The target is tRNA (guanine-N(7)-)-methyltransferase, from the Terrabacteria group.

Target sequence: MRLKNIKGAKEKISKSPYIILNPEDYKGKYKTIFNNNNPIHLEIGMGKGDFIIGMAEKYPHINFIGIEKFDSVILRATQKLENIDLPNLKLIRFDATEIENIFNQEIDTIYLNFSDPWPKNRHEDRRLTSNKFLKRYDNIFKNQKHIIQKTDNRKLFEFSLKSFTDYNYKIKNISLNLHEDDIDNVETEYEKRFVSLGFPIYMVEVEK

Starting binder, a 72-residue minibinder: MTFREIFQLAAKNQMEDLKKEGLLSPEDFDELYRLMFDDDDDDDDSEEGDREMNRRFRRFRRLVKRIRRKFQ

Computed backbone of the complex, before any changes:
């Protein structure tokens, strides 16, 4: 049943004006989709879109692209957008391991929100803050490399801090409890529920 | 690397940015330095020590924001 729902979801998402169906065709040319020179910010693993939609609403002079691997998940984002007009937002169903195939030196900021922690050491390369992923990001950043990570997982956060510093990123900002700190933040539904139980959210901002 | 060291790196990096932008007076430098680098260095690396550093960095961020506002 899950595979059939994925196929039906794929057809439904193709009808959304927010979905870029052929992202490889726009490699190096995403400004043409937005028809302006505003910065492009990318969320990898956007989930159901709470963060990227809220960001596009809050910052109309920044262009946002969200990437989600699973058809059924990105479909939920397109459904939220059915009665909203956000010309600065586009979505891509895509596997993040292949992002170098669809972007070339055009992303200003990458957001990593609540990514999978992959706790076993043998799965390290799957973490979105692994050395392997940091190398992929090098090829898609326009100029300065800028990453903001939010996570509820302390071990992933500690891994990420080491990975960033080993990769010569400068730590520009950090919080061990984002919701107690006076930092601009757009919340996801997951984030709201997690915080309502009294759990901290960790955040780090890095540049290279 | 400890969380204390990481907070101090973040603070140093923000102070360097302020300096590059011409926004860092000697008085502001001393205040920022005191918040993050003062000689209460014997605080341990416990969870309580981590939370204390987070609170100090919260004050640091607020001061940096005020400094930047003076010139906007």
């Amino acid at each position: 049943m899950r595979l059939k729902n994925i196929k039906g979801a794929k057809e439904k998402i193709s009808k959304s004006p927010y979905i870029i169906l052929n992202p490889e065709d726009y490699k190096g040319k995403y400004k043409t989709i937005f028809n302006n020179n505003n910065p492009i910010h990318l969320e990898i693993g956007m989930g159901k879109g709470d963060f990227i939609i809220g960001m596009a609403e809050k910052y109309p002079h920044i262009n946002f692209i969200g990437i989600e691997k699973f058809d059924s998940v990105i479909l939920r984002a397109t459904q939220k957008l059915e009665n909203i007009d956000l010309p600065n937002l586009k979505l891509i169903r895509f596997d993040a391991t292949e992002i170098e195939n669809i972007f070339n030196q055009e992303i200003d900021t990458i957001y990593l929100n609540f990514s999978d922690p992959w706790p076993k050491n043998r799965h390290e390369d799957r973490r979105l803050t692994s050395n392997k992923f940091l190398k992929r990001y090098d090829n898609i950043f326009k100029n300065q490399k800028h990453i903001i990570q939010k996570t509820d997982n302390r071990k992933l956060f500690e891994f990420s801090l080491k990975s960033f510093t080993d990769y010569n990123y400068k730590i520009k900002n950090i919080s061990l409890n984002l919701h107690e700190d006076d930092i601009d933040n757009v919340e996801t539904e997951y984030e709201k529920r997690f915080v309502s139980l009294g759990f901290p959210i960790y955040m780090v901002e890095v540049e290279k | 690397m400890t969380f204390r060291e990481i907070f101090q790196l973040a603070a140093k990096n923000q102070m360097e940015d302020l300096k590059k932008e011409g926004l860092l007076s000697p008085e502001d430098f001393d205040e920022l330095y005191r918040l993050m680098f003062d000689d209460d260095d014997d605080d341990d690396d416990s969870e309580e020590g981590d939370r204390e550093m987070n609170r100090r960095f919260r004050r640091f961020r607020r001061l940096v924001k005020r400094i930047r506002r003076k010139f906007q």

The structures and the outcomes below are computed, not measured: each variant is judged by how well a model predicts it will bind, and no affinity has been determined in the laboratory.

## Met1Leu

Problem: The reference is the starting design. Met1 lies in the loop before the binder's first helix and only grazes the target's Thr165. Is the Met1Leu variant predicted to bind the target weaker than the reference, or stronger?

Solution: Probably neither; the two are predicted to be roughly equal, and the reference stays as it is. Leu1 rests more firmly against Thr165, and the binder's Arg58 packs against the target's Glu180. One greasy side chain replaces another at the rim of the interface, which probably explains why so little changes.

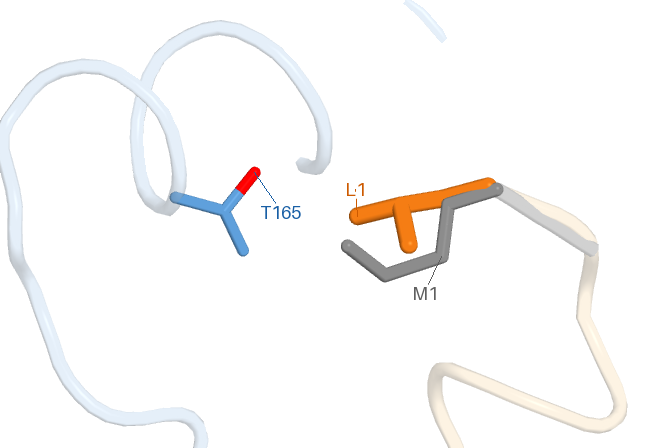
Met1Leu in close-up, with the old side chain in gray, the new one in orange and the target's Thr165 in blue. Throughout, dashed lines are the polar contacts of just the one model drawn; the text counts only contacts that most of the models share.

## Met1Leu, Ile6Ala and Asp50Asn

Problem: Met1Leu returns with two further mutations. Ile6, in helix 1, sits against the target's Leu161 and Ile171. Asp50, in helix 3, forms a salt bridge with the target's Arg154. I'd be much obliged if you could tell me whether the three together improve the binder's predicted affinity for the target.

Solution: Yes, affinity is predicted to improve, and this variant becomes the reference. Leu1 now reaches Leu161 as well as Thr165. Ala6 keeps Leu161 but loses Ile171, while Asn50 gives up the salt bridge and leans on Leu176. Met1Leu alone makes no clear difference, so the gain probably needs Ile6Ala, Asp50Asn or both, but nothing here separates them. The contacts lost at both positions leave the improvement largely unexplained.

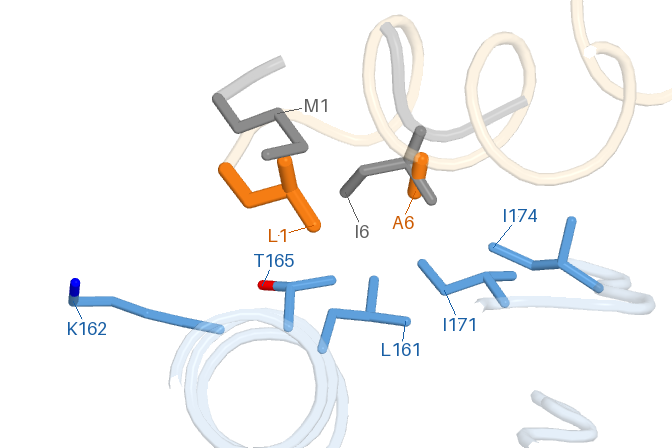
Ile6Ala and Met1Leu in close-up, with the target's Leu161, Lys162, Thr165, Ile171 and Ile174.

## Leu9Lys, Ala10Ile and Asp45Glu

Problem: Leu9 and Ala10 are neighbours in helix 1. Leu9 lightly touches the target's Thr165 and Ile171, and Ala10 sits snugly on Ile171. Asp45, in a loop, comes only marginally near Arg154. What's the predicted verdict on changing all three?

Solution: Unfavourable, with much weaker binding predicted; the reference stands. The model finds no placement it trusts, so there are no new contacts to read. Ile10 may be too bulky for the space Ala10 fills, and Lys9 brings a charge to a greasy spot, but the blame can't be divided.

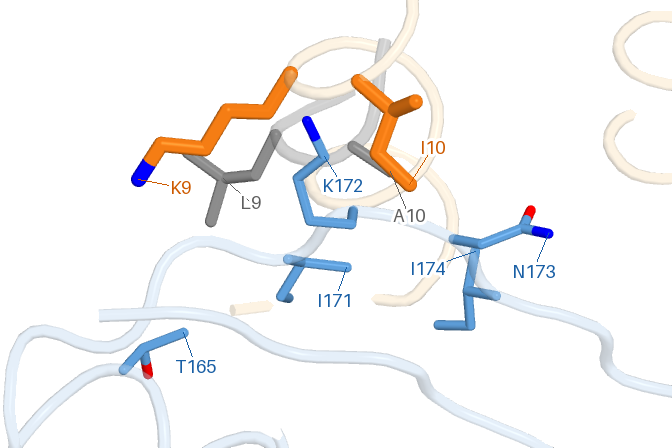
Ala10Ile and Leu9Lys in close-up, with the target's Thr165, Ile171, Lys172, Asn173 and Ile174.

## Asp39Gly

Problem: Asp39 belongs to the acidic loop between helices 2 and 3 and has no lasting contact with the target. Is the Asp39Gly variant predicted to bind weaker than the reference, or stronger?

Solution: Probably neither; binding is predicted to be about equal, and the reference is kept. Gly39 doesn't meet the target either. The loop apparently tolerates losing one negative charge here.

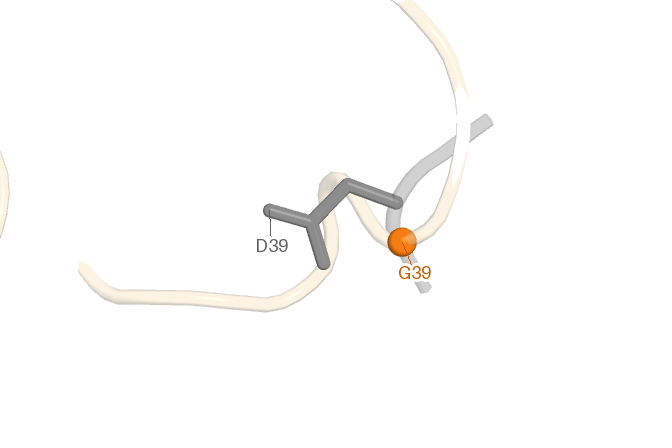
Asp39Gly in close-up, with no target residue near enough to be drawn.

## Glu48Ala

Problem: Glu48 is in helix 3 but makes no steady contact with the target. I'd be much obliged if you could tell me whether Glu48Ala improves the binder's predicted affinity.

Solution: No, affinity is predicted to hold steady, and the reference is unchanged. Ala48 has no steady contact with the target either, so removing the charge probably costs the interface nothing.

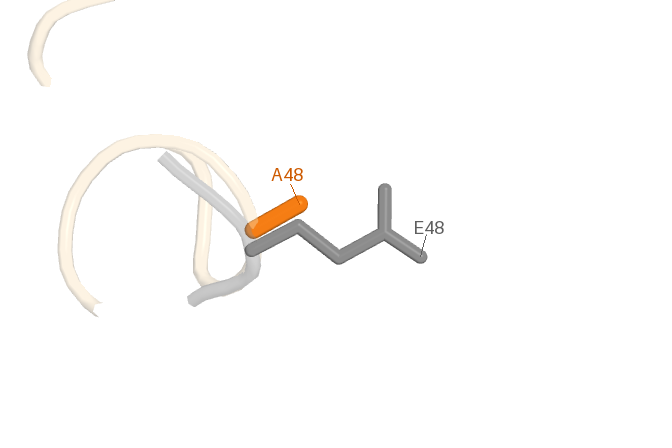
Glu48Ala in close-up, with no target residue near enough to be drawn.

## Ala10Val, Lys20Gln and Phe57Asn

Problem: Ala10 packs on the target's Ile171. Lys20, further along helix 1, lies near Lys170, a like charge. Phe57, in helix 3, lays its aromatic side chain against Ile174. What's the predicted verdict on replacing all three?

Solution: Unfavourable, with far weaker binding predicted; the reference remains. No reliable pose emerges, so the new contacts are unknown. Phe57Asn would swap a large greasy surface for a small polar one, and Val10 adds bulk beside Ile171. Either could hurt, and the variant doesn't say which does.

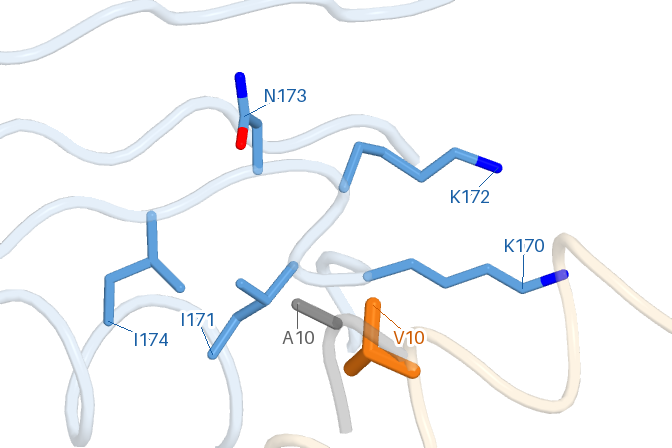
Ala10Val in close-up, the variant laid onto the earlier design's pose, with the target's Lys170, Ile171, Lys172, Asn173 and Ile174.

## Ala10Leu

Problem: Here position 10 changes alone. The small Ala10 touches the target's Ile171. Is the Ala10Leu variant predicted to bind weaker than the reference, or stronger?

Solution: Weaker, most likely, and by a wide predicted margin; the reference stays. Once more the model can't place the binder with confidence. With no other mutation present, the predicted loss belongs to Leu10. Leucine is greasy, as suits a neighbour of Ile171, so size is the likelier problem.

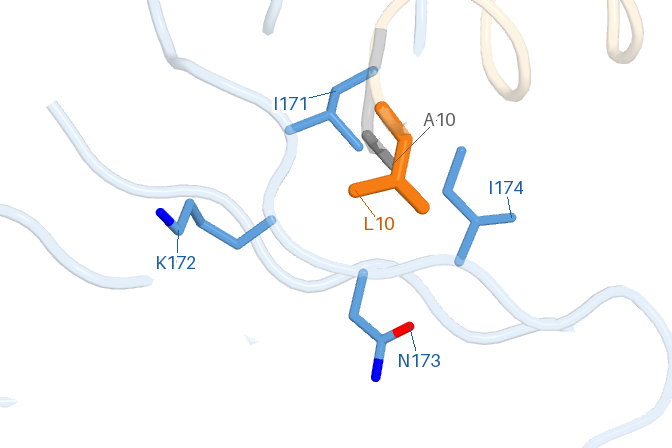
Ala10Leu in close-up, with the target's Ile171, Lys172, Asn173 and Ile174.

## Lys20Arg

Problem: Lys20, in helix 1, sits close to the target's Lys170, positive beside positive. I'd be much obliged if you could tell me whether Lys20Arg improves the binder's predicted affinity.

Solution: No, affinity is predicted to be steady, and the reference is retained. Arg20 has no lasting contact with the target. Elsewhere, the binder's Lys65 takes over from Arg62 in a salt bridge with the target's Asp182. Since arginine is also positive, the mutation probably offers Lys170 nothing new.

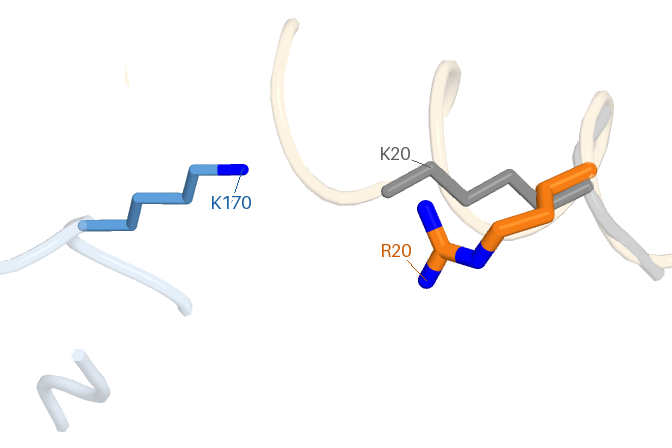
Lys20Arg in close-up, with the target's Lys170.

## Asp42Ser, Asp45Glu and Phe71Asn

Problem: Asp42 and Asp45 are in the acidic loop, and Phe71 is near the end of helix 3. Only Asp45 comes anywhere near the target, brushing Arg154. What's the predicted verdict on this trio?

Solution: Favourable: binding is predicted to improve, and this variant becomes the reference. Yet none of the three new residues holds a steady contact with the target. The contacts don't explain the gain, and it can't be assigned to any one mutation.

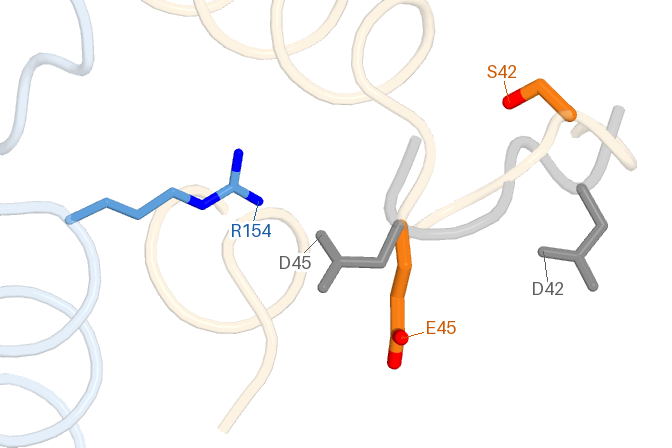
Asp45Glu and Asp42Ser in close-up, with the target's Arg154.

## Asn54Arg

Problem: Asn54, in helix 3, packs on the target's Leu176 and hydrogen-bonds to that residue's backbone. Acidic Glu180 and Asp181 are close by. Is the Asn54Arg variant predicted to bind weaker than the reference, or stronger?

Solution: Weaker, most likely, and by a large predicted margin; the reference is kept. Arg54 does form salt bridges with Glu180 and Asp181, and it touches Leu176 and Asn177, but the hydrogen bond to Leu176's backbone is gone. Perhaps the larger side chain disturbs a close fit, at a cost the new charge pairs don't repay.

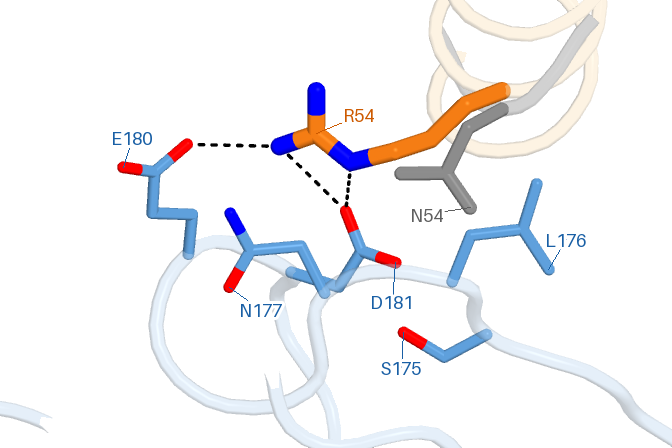
Asn54Arg in close-up, with the target's Ser175, Leu176, Asn177, Glu180 and Asp181.

## Ala10Val, Glu47Leu and Phe57Trp

Problem: Ala10 packs on the target's Ile171, Glu47 in helix 3 forms a salt bridge with Arg154, and Phe57 covers Asn173 and Ile174. I'd be much obliged if you could tell me whether changing all three improves the predicted affinity.

Solution: No, affinity is predicted to drop sharply, and the reference stands. The pose is too uncertain to show what the new residues do. Leu47 can't pair with Arg154's charge, and Val10 is again larger than alanine. Trp57 stays aromatic but is bulkier than Phe57. Their shares of the loss are unknown.

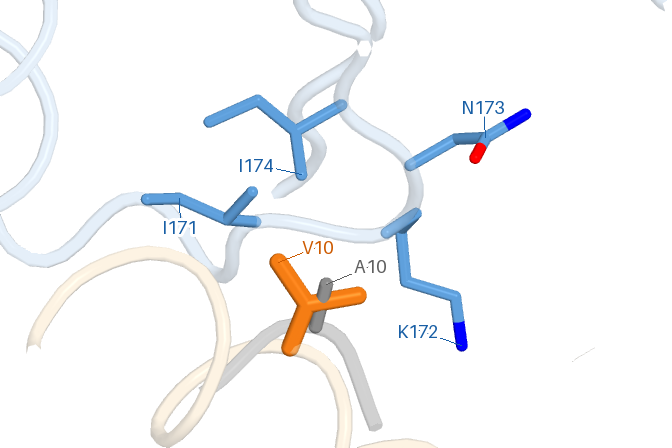
Ala10Val in close-up, with the target's Ile171, Lys172, Asn173 and Ile174.

## Ala10Met

Problem: Position 10 again changes alone, from an alanine resting on the target's Ile171 to a long, flexible side chain. What's the predicted verdict on Ala10Met?

Solution: Unfavourable, with far weaker binding predicted; the reference doesn't change. The model settles on no dependable pose. Methionine's flexibility apparently doesn't rescue it, which fits the inference that there is little spare room beside Ile171.

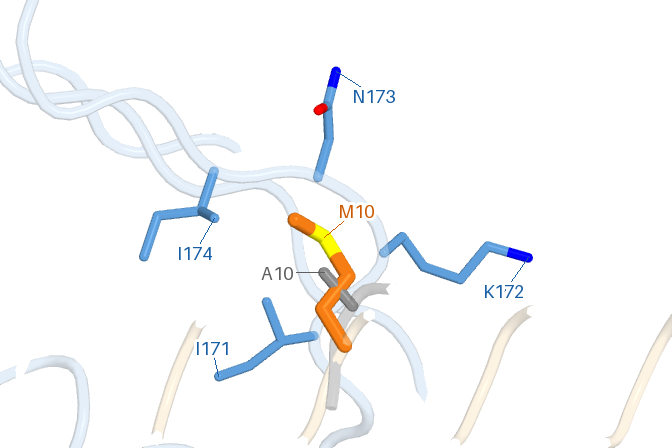
Ala10Met in close-up, with the target's Ile171, Lys172, Asn173 and Ile174.

## Lys20Arg on the newer reference

Problem: The same mutation is now made in the current reference, where Lys20 still lies near the target's Lys170. Is this Lys20Arg variant predicted to bind weaker than the reference, or stronger?

Solution: Probably neither; the prediction is again roughly equal, and the reference stays. Arg20 remains close to Lys170 with the same sign of charge, so the mild mismatch is probably just carried over.

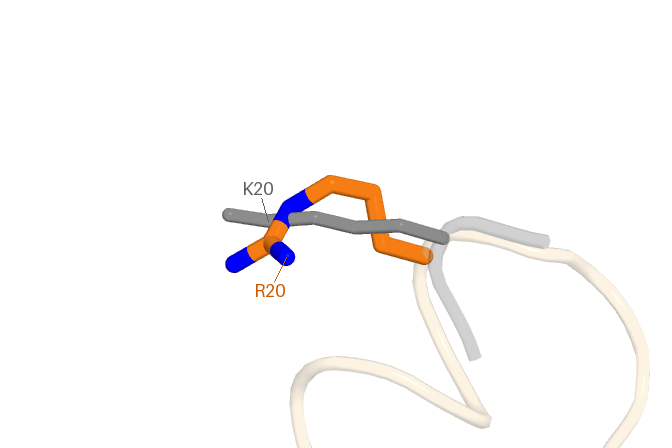
Lys20Arg in close-up, with no target residue near enough to be drawn.

## Phe7Leu, Ala10Ile and Asn54Tyr

Problem: Phe7, in helix 1, packs on the target's Ile174 and Leu176. Ala10 sits on Ile171, and Asn54 both packs on Leu176 and hydrogen-bonds to its backbone. I'd be much obliged if you could tell me whether replacing all three improves the predicted affinity.

Solution: No, affinity is predicted to fall steeply, and the reference is kept. No trustworthy pose results. Leu7 would lose the aromatic ring, while Ile10 and Tyr54 both add bulk. Any of these might contribute, and the variant can't rank them.

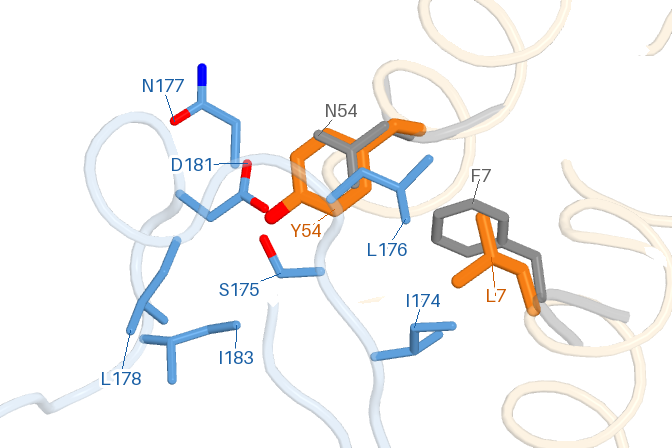
Asn54Tyr and Phe7Leu in close-up, the variant laid onto the earlier design's pose, with the target's Ile174, Ser175, Leu176, Asn177, Leu178, Asp181 and Ile183.

## Phe29Tyr

Problem: Phe29 is in helix 2 and has no steady contact with the target. The mutation keeps the aromatic ring and adds a hydroxyl group. What's the predicted verdict on Phe29Tyr?

Solution: Favourable: binding is predicted to improve greatly, and this variant becomes the reference. Tyr29 makes no steady contact with the target either, so the contacts don't account for the gain. An effect within the binder itself is possible, but not shown.

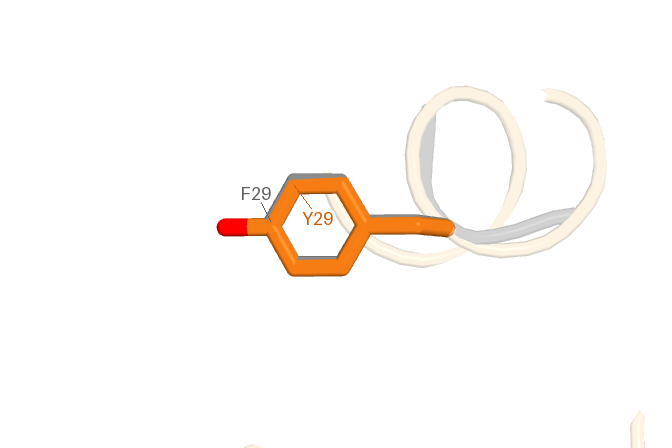
Phe29Tyr in close-up, with no target residue near enough to be drawn.

## Leu9Ile, Leu23Ile and Glu47Asp

Problem: Leu9 grazes the target's Thr165 and Ile171, Leu23 sits in a loop away from the target, and Glu47 forms a salt bridge with Arg154. Is the variant with all three mutations predicted to bind weaker than the reference, or stronger?

Solution: Probably neither; binding is predicted to be about the same, and the reference stays. Ile9 packs on Ile171, Asp47 keeps the salt bridge, and Ile23 remains out of contact. The binder's Asn13 loses its packing on Lys170. Each mutation preserves the type of side chain, which probably explains the small net effect.

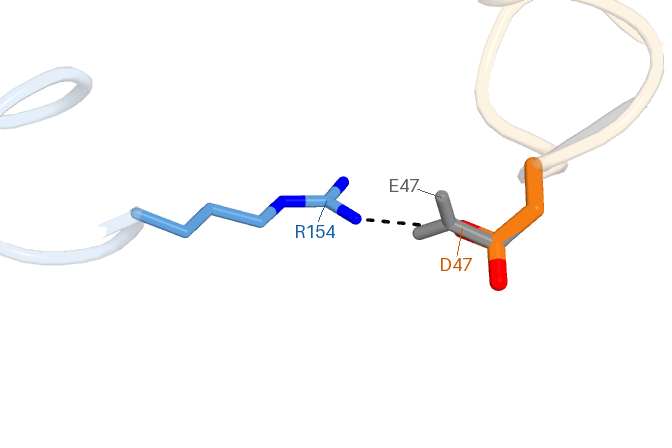
Glu47Asp in close-up, with the target's Arg154.

## Glu5Gln, Leu9Ile and Glu27Ala

Problem: Glu5 in helix 1 and Glu27 in helix 2 have no steady contact with the target, while Leu9 lightly touches Thr165 and Ile171. I'd be much obliged if you could tell me whether this set improves the predicted affinity.

Solution: No, affinity is predicted to be steady, and the reference is unchanged. Ile9 again packs on Ile171, while Gln5 and Ala27 stay clear of the target. Swapping one greasy residue for another at position 9 probably alters little.

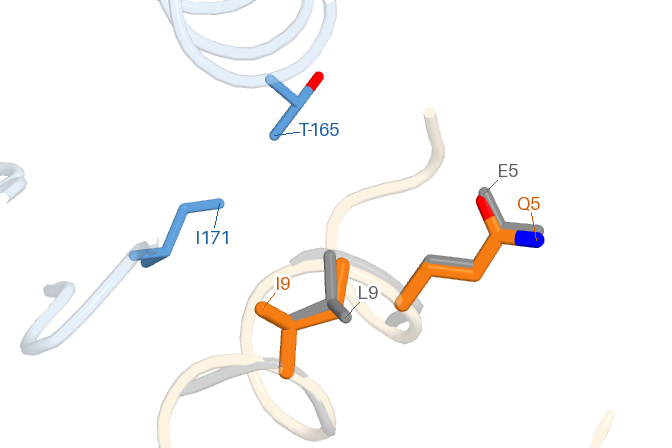
Leu9Ile and Glu5Gln in close-up, with the target's Thr165 and Ile171.

## What this target wants

The best design overall is the Phe29Tyr variant, which also carries Met1Leu, Ile6Ala, Asp42Ser, Asp45Glu, Asp50Asn and Phe71Asn. It is predicted to bind far better than the starting design.

Final binder: LTFREAFQLAAKNQMEDLKKEGLLSPEDYDELYRLMFDDDDSDDESEEGNREMNRRFRRFRRLVKRIRRKNQ

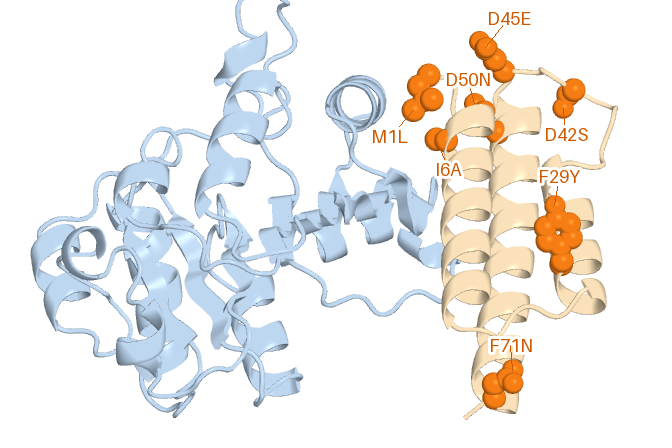
The whole final complex, with the target in pale blue, the binder in pale orange and the side chains that differ from the start as orange spheres.

The predictions favor a binder that meets the target's greasy patch with greasy side chains. Phe3 and Phe7 cover Leu176 and its surroundings, and Phe57 covers Asn173 and Ile174. Phe3 was never changed, and Phe7 and Phe57 were changed only alongside Ala10, so their importance is inferred from their contacts.

Position 10 gives the firmest lesson: keep it small. Leucine and methionine are each predicted to be far worse there alone, and valine and isoleucine appear only in combinations that also fare far worse. Position 54 favors asparagine, which is compact and polar. Arginine alone is predicted to be much worse despite its new salt bridges, so adding charge pairs is no substitute for fit.

Around the edge, charges should be opposite. Arg58 and Arg61 face the target's acidic Asp181, Asp17 faces Lys172, and an acid at position 47 faces Arg154, where aspartate seems to serve as well as glutamate. The first three were never tested by mutation. Lys20 beside Lys170 is a poor match on paper, but arginine doesn't change that, and a neutral residue was tried only in a combination predicted to do far worse.

Finally, residues away from the interface deserve attention too. Phe29Tyr brings a large predicted gain without steady contact with the target, for reasons the contacts don't reveal.